Student: The target is a DUF2846 domain-containing protein from Bacteroidota, possibly just one domain of it. The site is a patch of strands and neighbouring loops, and the binder is a nanobody.

Target: MSMSFYIKIFYTLVWASLRFTSTDTPKAKLFILREREFWGSSVSIIIQGKKIAELSQNRYIEIELPAESTVIEISRNIQEKIEVKAVIKLEANKTYYLKVYRELDYFKDQLMLGRLGTQSALQELKHMKKYDFSAIP

Starting binder: QVKLQESGGGLVQPGESLTLSCAVSVRLDYFNSLGWYRQAPGKQREMVASINFLGKLNYLDSVKGRFTVSRDNTKNTVKLQMNSLKPEDTAIYYCNAQQRTIDGNENYWGQGTQVTVSS

Modelled complex:
């Protein structure tokens, strides 16, 4: 057997070994802020199809999630109908700030979800209460 | 990467039926709207049928009652059942998926499949 053959076998075994390396699930941190508003009904926050919170006005959630493309859905509890559906690609070791707000038009009351910059989010967080996940039954 | 691939086009006689299928490379629940557009020679591309994430259907007036759009979330496919085909339905049919991301809206298109209804 030639030296080249052994080298090829070696690289093949190294590549196979690397494929069995332990997988740490990379994580991202997500804040979802809900602005202060005159009508204070809670909204349901649904992430990857699972309801994770009922978020009242002037509160925020802080949650750690896998670093992956993530579907976020929001419904008003009264209607139970999904009003917002948006996708965000979460990258490992990054922090994201999203804001739930209403866009009011003369004839339109519409829930929206948008990204905030870190500086803007930190200023808004100063005046918000953190959602307590232990309060879910 | 989102990829859309249409199939099921062909040559048919007036009054016959065809089923178009669109294979989507990701979960359909990533999208706010899924549907079909068509473009006939010398004409602009027009929406034919769509289904939004709430299940609301929308159809071009000239195909209502003849065409049915549906989705299968387990197979990641979108289908267009076309019944009572007419020569004016001759066009390239494109699968379309619309996604709202946090940073904006995205449109995805297939390459198209030809439907020809003989005159």
């Amino acid at each position: 057997m030639s030296m080249s053959f052994y080298i090829k076998i070696f690289y093949t075994l190294v590549w196979a070994s690397l494929r069995f390396t332990s997988t740490d699930t990379p994580k991202a941190k997500l804040f979802i802020l809900r602005e202060r508003e005159f009508w204070g009904s809670s909204v349901s926050i649904i992430i990857q199809g699972k309801k994770i919170a009922e978020l009242s006005q002037n509160r925020y959630i802080e949650i750690e999630l896998p670093a992956e493309s993530t579907v976020i859905e929001i419904s008003r509890n009264i209607q139970e109908k999904i009003e917002v559906k948006a996708v965000i690609k979460l990258e490992a070791n990054k922090t994201y700030y999203l804001k739930v707000y209403r866009e009011l038009d003369y004839f339109k009351d519409q829930l929206m979800l948008g990204r905030l910059g870190t500086q803007s989010a930190l200023q808004e967080l100063k005046h918000m209460k953190k959602y307590d996940f232990s309060a879910i039954p | 990467q989102v990829k859309l691939q249409e199939s099921g086009g062909g040559l048919v006689q007036p009054g016959e039926s065809l089923t178009l299928s669109c294979a989507v490379s990701v979960r359909l629940d990533y999208f706010n709207s899924l549907g079909w557009y068509r473009q006939a020679p010398g004409k602009q591309r027009e929406m034919v049928a769509s289904i939004n994430f709430l299940g609301k259907l929308n159809y071009l007036d000239s195909v209502k009652g003849r065409f049915t759009v549906s989705r299968d979330n387990t197979k990641n496919t979108v289908k267009l059942q076309m019944n009572s085909l007419k020569p004016e339905d001759t066009a390239i049919y494109y699968c379309n998926a619309q996604q709202r991301t946090i940073d904006g809206n995205e449109n995805y298109w297939g390459q198209g499949t030809q439907v020809t209804v003989s005159s």

How do they meet?

Tutor: Every structure and binding outcome here is computed by a prediction model, not measured. Numbering runs sequentially along each chain, without an antibody scheme. The binder's CDR1 loop meets target Q48, S69, V71 and K85, while CDR2 rests against target I82 and K85. CDR3 pairs with the backbone of target V87 and reaches target R115.

Student: What do F53D in CDR2 and R100E in CDR3 do?

Tutor: Predicted affinity is far lower. Binder F53 lies against target I82 and K85, while binder R100 touches target A86 and shares a backbone hydrogen bond with target V87. The mutant has no reliable placement. Acids may suit these partly nonpolar surroundings poorly.

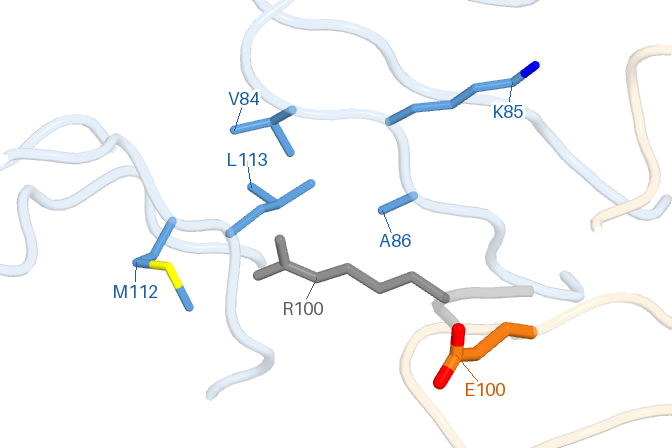
R100E near target K85, A86 and L113, with the old side chain gray, the new orange and target residues blue. The close-ups each come from a single predicted structure, whose polar contacts are dashed; the text counts only contacts that most of the models share.

Student: What about Y30L in CDR1 with L54N in CDR2?

Tutor: The pair is predicted to be beneficial and becomes the incumbent, the best design so far and the base for further swaps. Position 30 trades target S69 and V71 for V87, a natural hydrophobic partner for leucine. Where L54 only grazes target K81 and I82, the polar N54 hydrogen-bonds to the I82 backbone. Binder R27 and F31 also gain hydrogen bonds, to target S69 and K85 respectively. Either swap could be responsible.

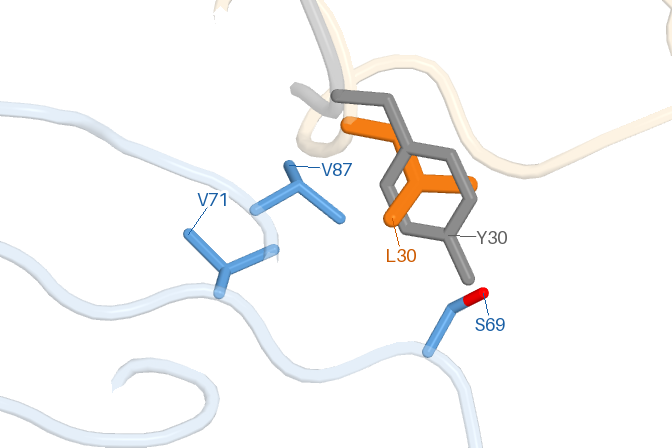
Y30L beside target S69, V71 and V87.

Student: And R27F in CDR1 with F53L?

Tutor: Predicted affinity is much lower. A phenyl ring cannot replace arginine's hydrogen bonds to target Q48 and the S69 backbone, and binder L30 also loses target V87. L53 keeps phenylalanine's partners, so suspicion falls on R27F, without proof.

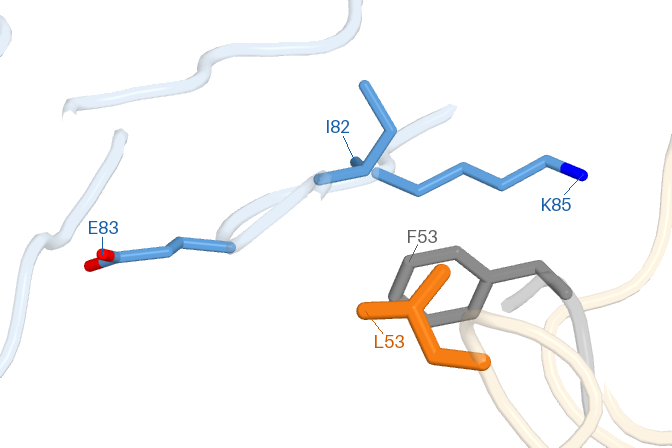
F53L beside target I82, E83 and K85.

Student: How does N32Y in CDR1 fare with D103N in CDR3?

Tutor: It is predicted to be strongly deleterious. In the incumbent, N32 hydrogen-bonds to the backbone of target K85, and D103 forms a salt bridge with target R115. The mutant cannot be placed confidently, perhaps because tyrosine crowds the first contact or neutral asparagine weakens the second.

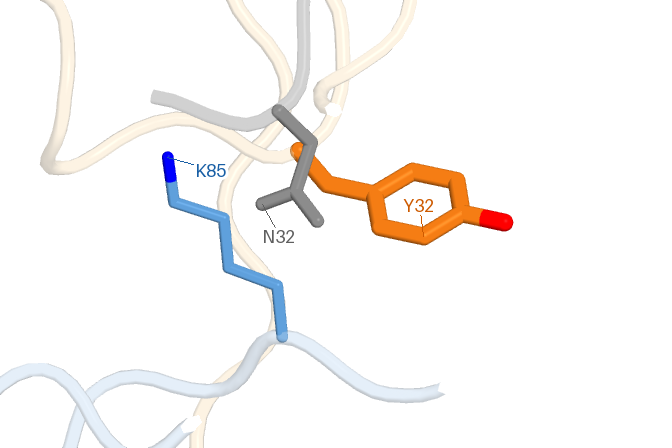
N32Y beside target K85.

Student: What of F31Y in CDR1 with F53V?

Tutor: Predicted affinity is lower. Position 31 keeps its backbone hydrogen bond to target K85, and valine still touches target I82 and K85, so the contacts don't explain the drop.

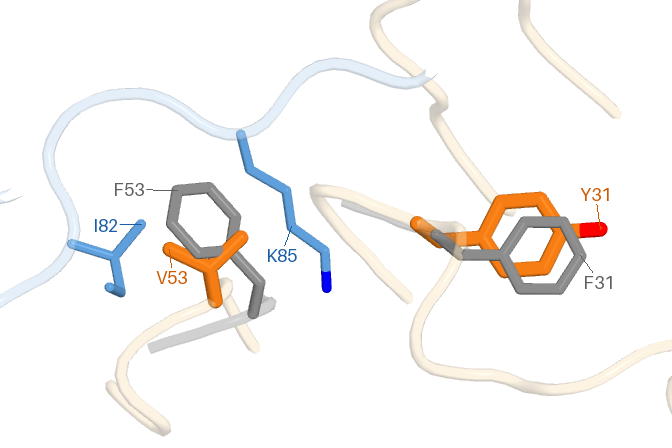
F53V and F31Y with target I82 and K85.

Student: Suppose the swaps are D29S in CDR1 and D103E?

Tutor: They are predicted to be deleterious, although position 29's backbone bond to target K85 and position 103's salt bridge with target R115 both survive. Glutamate's extra length might fit less well, but that is conjecture.

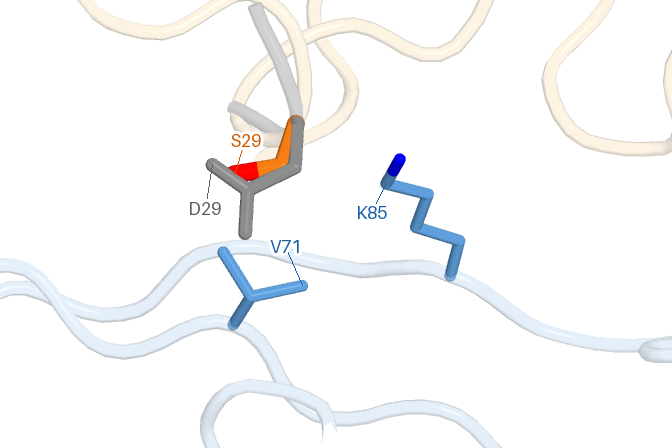
D29S near target V71 and K85.

Student: What happens with N54Y and, in CDR3, I102T?

Tutor: Predicted affinity is far lower. Y54 keeps the bond to target I82 and leans on target K81 and I82. T102 retains target V87, I88 and L98 and adds a backbone bond to target R115, but loses isoleucine's packing against target L113, G114 and R115. A smaller, polar side chain plausibly fills this largely hydrophobic patch poorly, though N54Y may contribute.

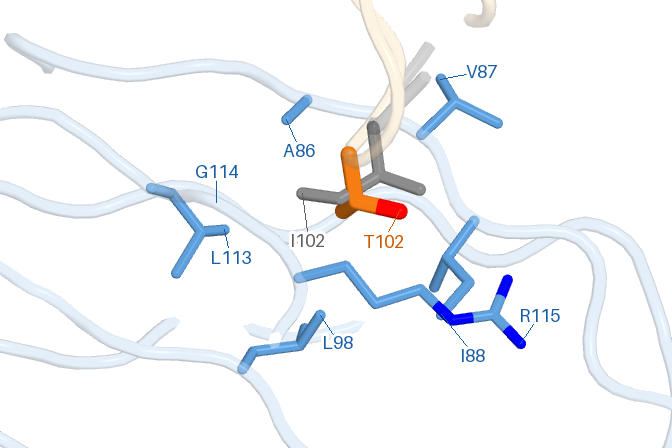
I102T among target V87, I88, L98, L113 and R115.

Student: And F53T with N54M?

Tutor: This mutant's predicted affinity is lower. T53 touches target K85 but no longer I82, and M54 gives up the hydrogen bond to target I82 without finding a lasting partner. Binder L30 gains target S69, apparently too little to offset CDR2 releasing that loop.

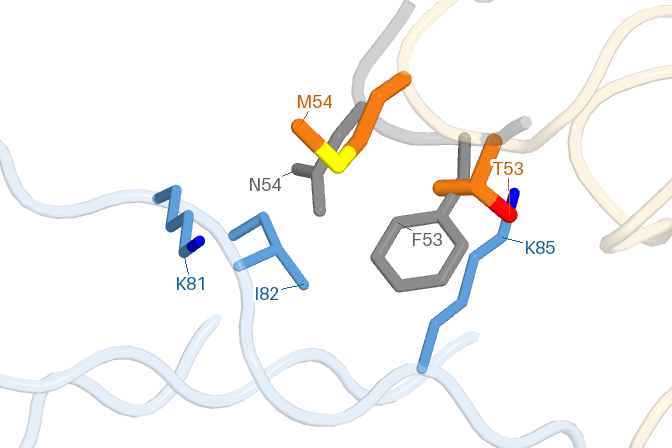
F53T and N54M with target K81, I82 and K85.

Student: What about D29A with E106Y in CDR3?

Tutor: Predicted affinity is higher, making this the incumbent. A29 keeps the bond to target K85, which needs only its backbone. Position 106 has no stable target contact before or after, but binder T101 now settles against target V87. Both swaps remove a negative charge; which one matters is unresolved.

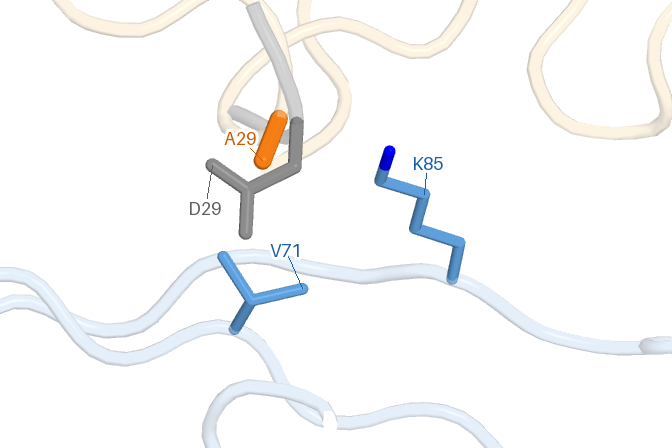
D29A near target V71 and K85.

Student: How do A29Q and F53M compare?

Tutor: Together they are predicted to be neutral, so the incumbent stays. Q29 preserves the backbone bond to target K85. Methionine, flexible and hydrophobic, seems a fair substitute for phenylalanine, covering target I82 and K85 and also reaching E83.

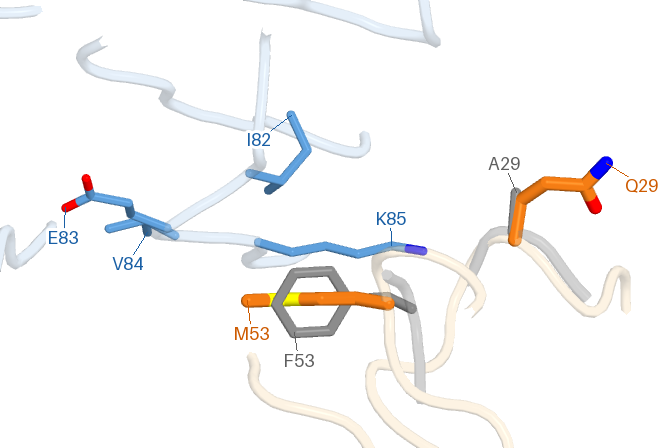
F53M and A29Q with target I82, E83 and K85.

Student: And R27W with D103S?

Tutor: Predicted affinity is much lower, with no dependable binding geometry. The swaps remove the arginine that bonds to target Q48 and S69 and the charge that pairs with target R115, possibly loosening two anchors at once.

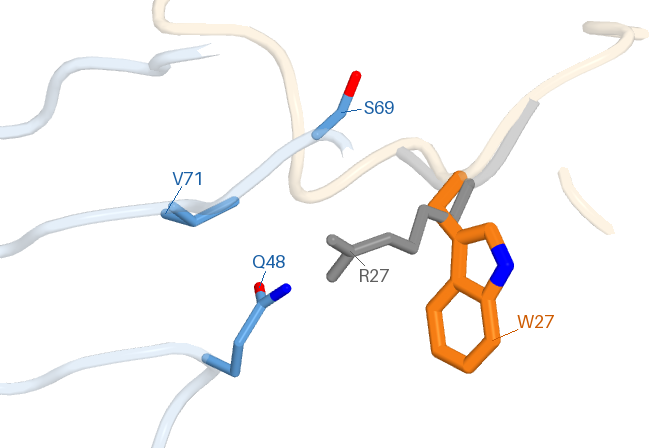
R27W laid onto the incumbent's pose, near target Q48, S69 and V71.

Student: What comes of F53E with R100Y?

Tutor: They are predicted to be strongly deleterious. Y100 maintains the backbone pairing with target V87, while E53 keeps target K85 but loses I82. A carboxylate is a poor partner for isoleucine, though losing arginine's charge could also matter.

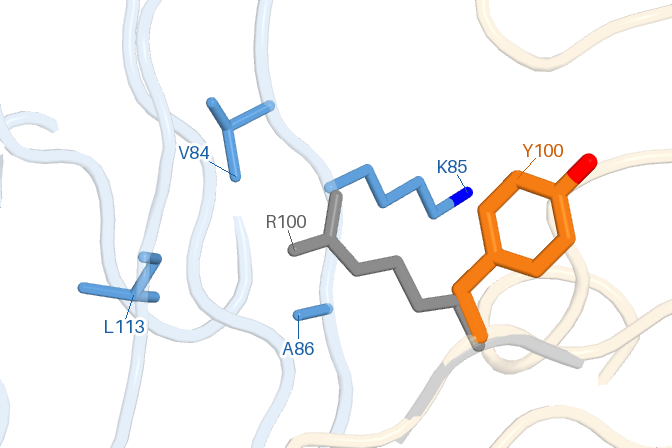
R100Y near target V84, K85, A86 and L113.

Student: What about L30Y with T101P in CDR3?

Tutor: Predicted affinity is far lower, and the mutant's placement is uncertain. Both original residues rest on target V87. Proline may distort the backbone between binder R100 and I102, which both hydrogen-bond to that valine.

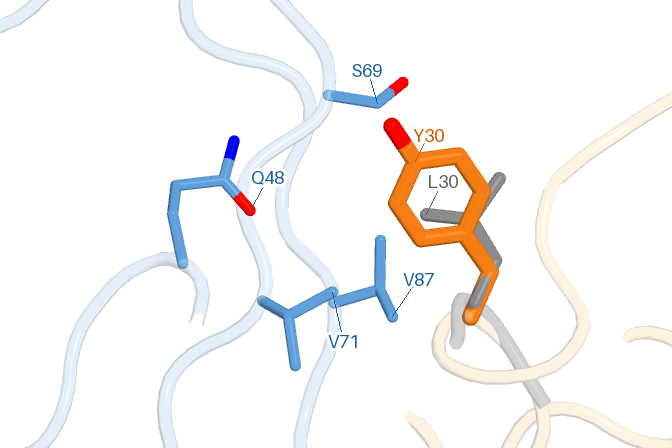
L30Y among target Q48, S69, V71 and V87.

Student: And R27D with F31W?

Tutor: This pair is predicted to be highly deleterious, leaving no trustworthy pose. Aspartate lacks arginine's reach and hydrogen-bond donors for target Q48 and S69, while tryptophan's bulk might disturb position 31's backbone bond to target K85.

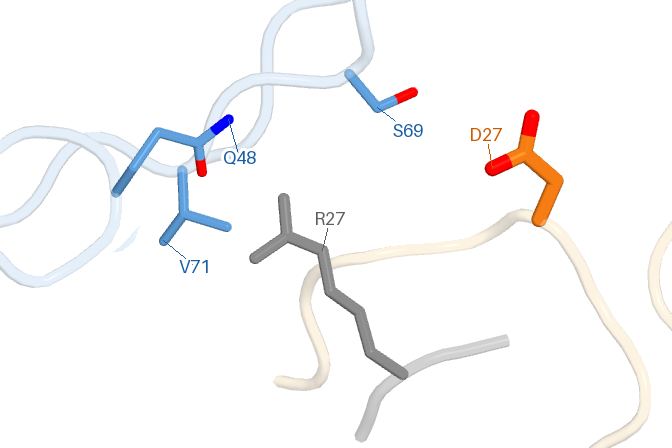
R27D laid onto the incumbent's pose, near target Q48, S69 and V71.

Student: How about L30W and R100W?

Tutor: Predicted affinity is much lower. The incumbent holds target V87 through both L30's side chain and R100's backbone. Large rings may not fit there, but without a credible pose the cause stays open.

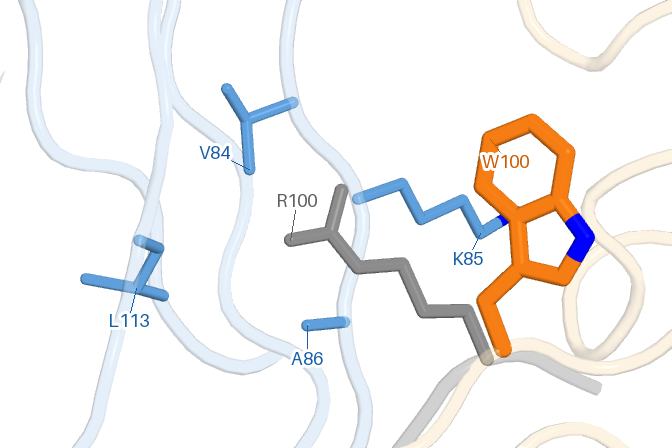
R100W near target V84, K85, A86 and L113.

Student: What does F53V do alongside L57I, also in CDR2?

Tutor: This combination is predicted to be beneficial and becomes the incumbent. Valine keeps phenylalanine's contacts with target I82 and K85, and neither residue at 57 steadily touches the target, so contacts don't explain the gain. F53V also appears in the losing mutant with F31Y, which suggests that the accompanying residues matter.

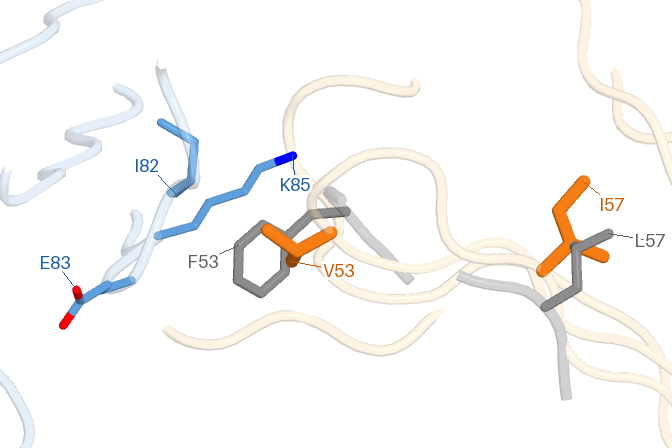
F53V and L57I with target I82, E83 and K85.

Student: And L30Y with T101P on this incumbent?

Tutor: Again predicted affinity is far lower, with no reliable placement. The same two contacts with target V87 are at stake. Since the starting binder docks with Y30, proline is the likelier culprit, though it is never tested alone.

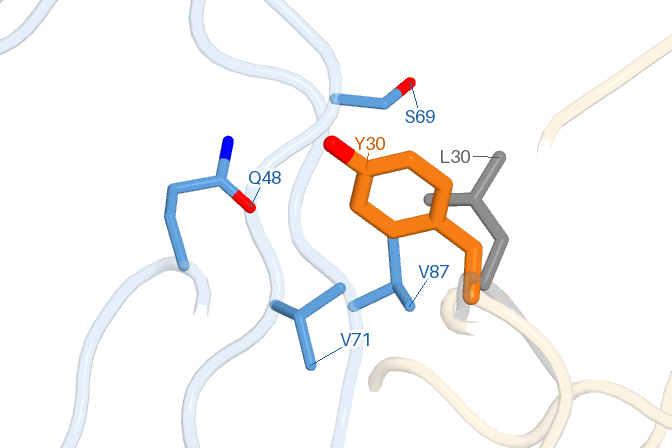
L30Y laid onto the incumbent's pose, near target S69, V71 and V87.

Student: What about A29L with T101V?

Tutor: They are predicted to be strongly deleterious, and no convincing pose emerges. In the incumbent, A29 bonds to target K85 through its backbone and T101 touches target V87. Both roles look compatible with the swaps, so these contacts offer no clear explanation.

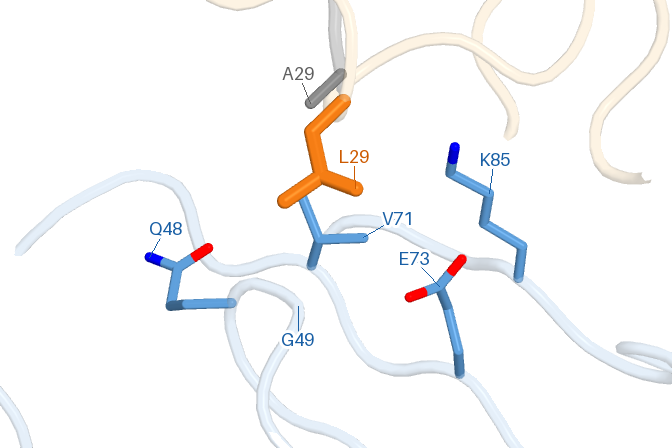
A29L near target Q48, V71, E73 and K85.

Student: Which design comes out best overall?

Tutor: The one carrying D29A, Y30L, F53V, L54N, L57I and E106Y. Its predicted affinity is far higher than the starting binder's, and its interface is modelled confidently.

Final binder: QVKLQESGGGLVQPGESLTLSCAVSVRLALFNSLGWYRQAPGKQREMVASINVNGKINYLDSVKGRFTVSRDNTKNTVKLQMNSLKPEDTAIYYCNAQQRTIDGNYNYWGQGTQVTVSS

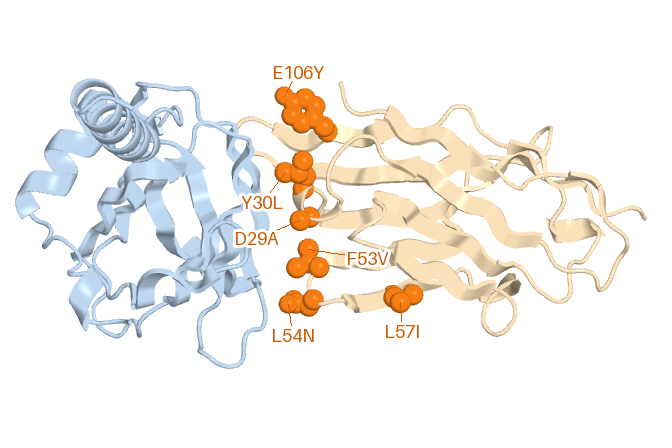
The final complex, with the target pale blue, the binder pale orange and side chains that differ from the start as orange spheres.

Student: So what does this target want from a binder?

Tutor: The predictions favor backbone hydrogen bonds along one target strand: binder positions 29, 31 and 32 to target K85, and 100 and 102 to target V87. Around these, they favor moderately sized hydrophobic side chains: leucine at 30 against target V87, isoleucine at 102 against target I88, L98 and L113, and valine at 53 against target I82, where phenylalanine or methionine also serves. Binder Q99 and T101 add further cover for target V87.

The preferred polar anchors are arginine at 27 for target Q48 and S69, asparagines at 32 and 54 for the target backbone, and aspartate at 103 for target R115. Position 29 accommodates alanine or glutamine.

The predictions disfavor acidic or small polar residues at 53, threonine at 102, large aromatics at 30 or 32, and replacing R27, F31, R100, T101 or D103. Because every mutant carries two swaps, each single-position preference remains an inference.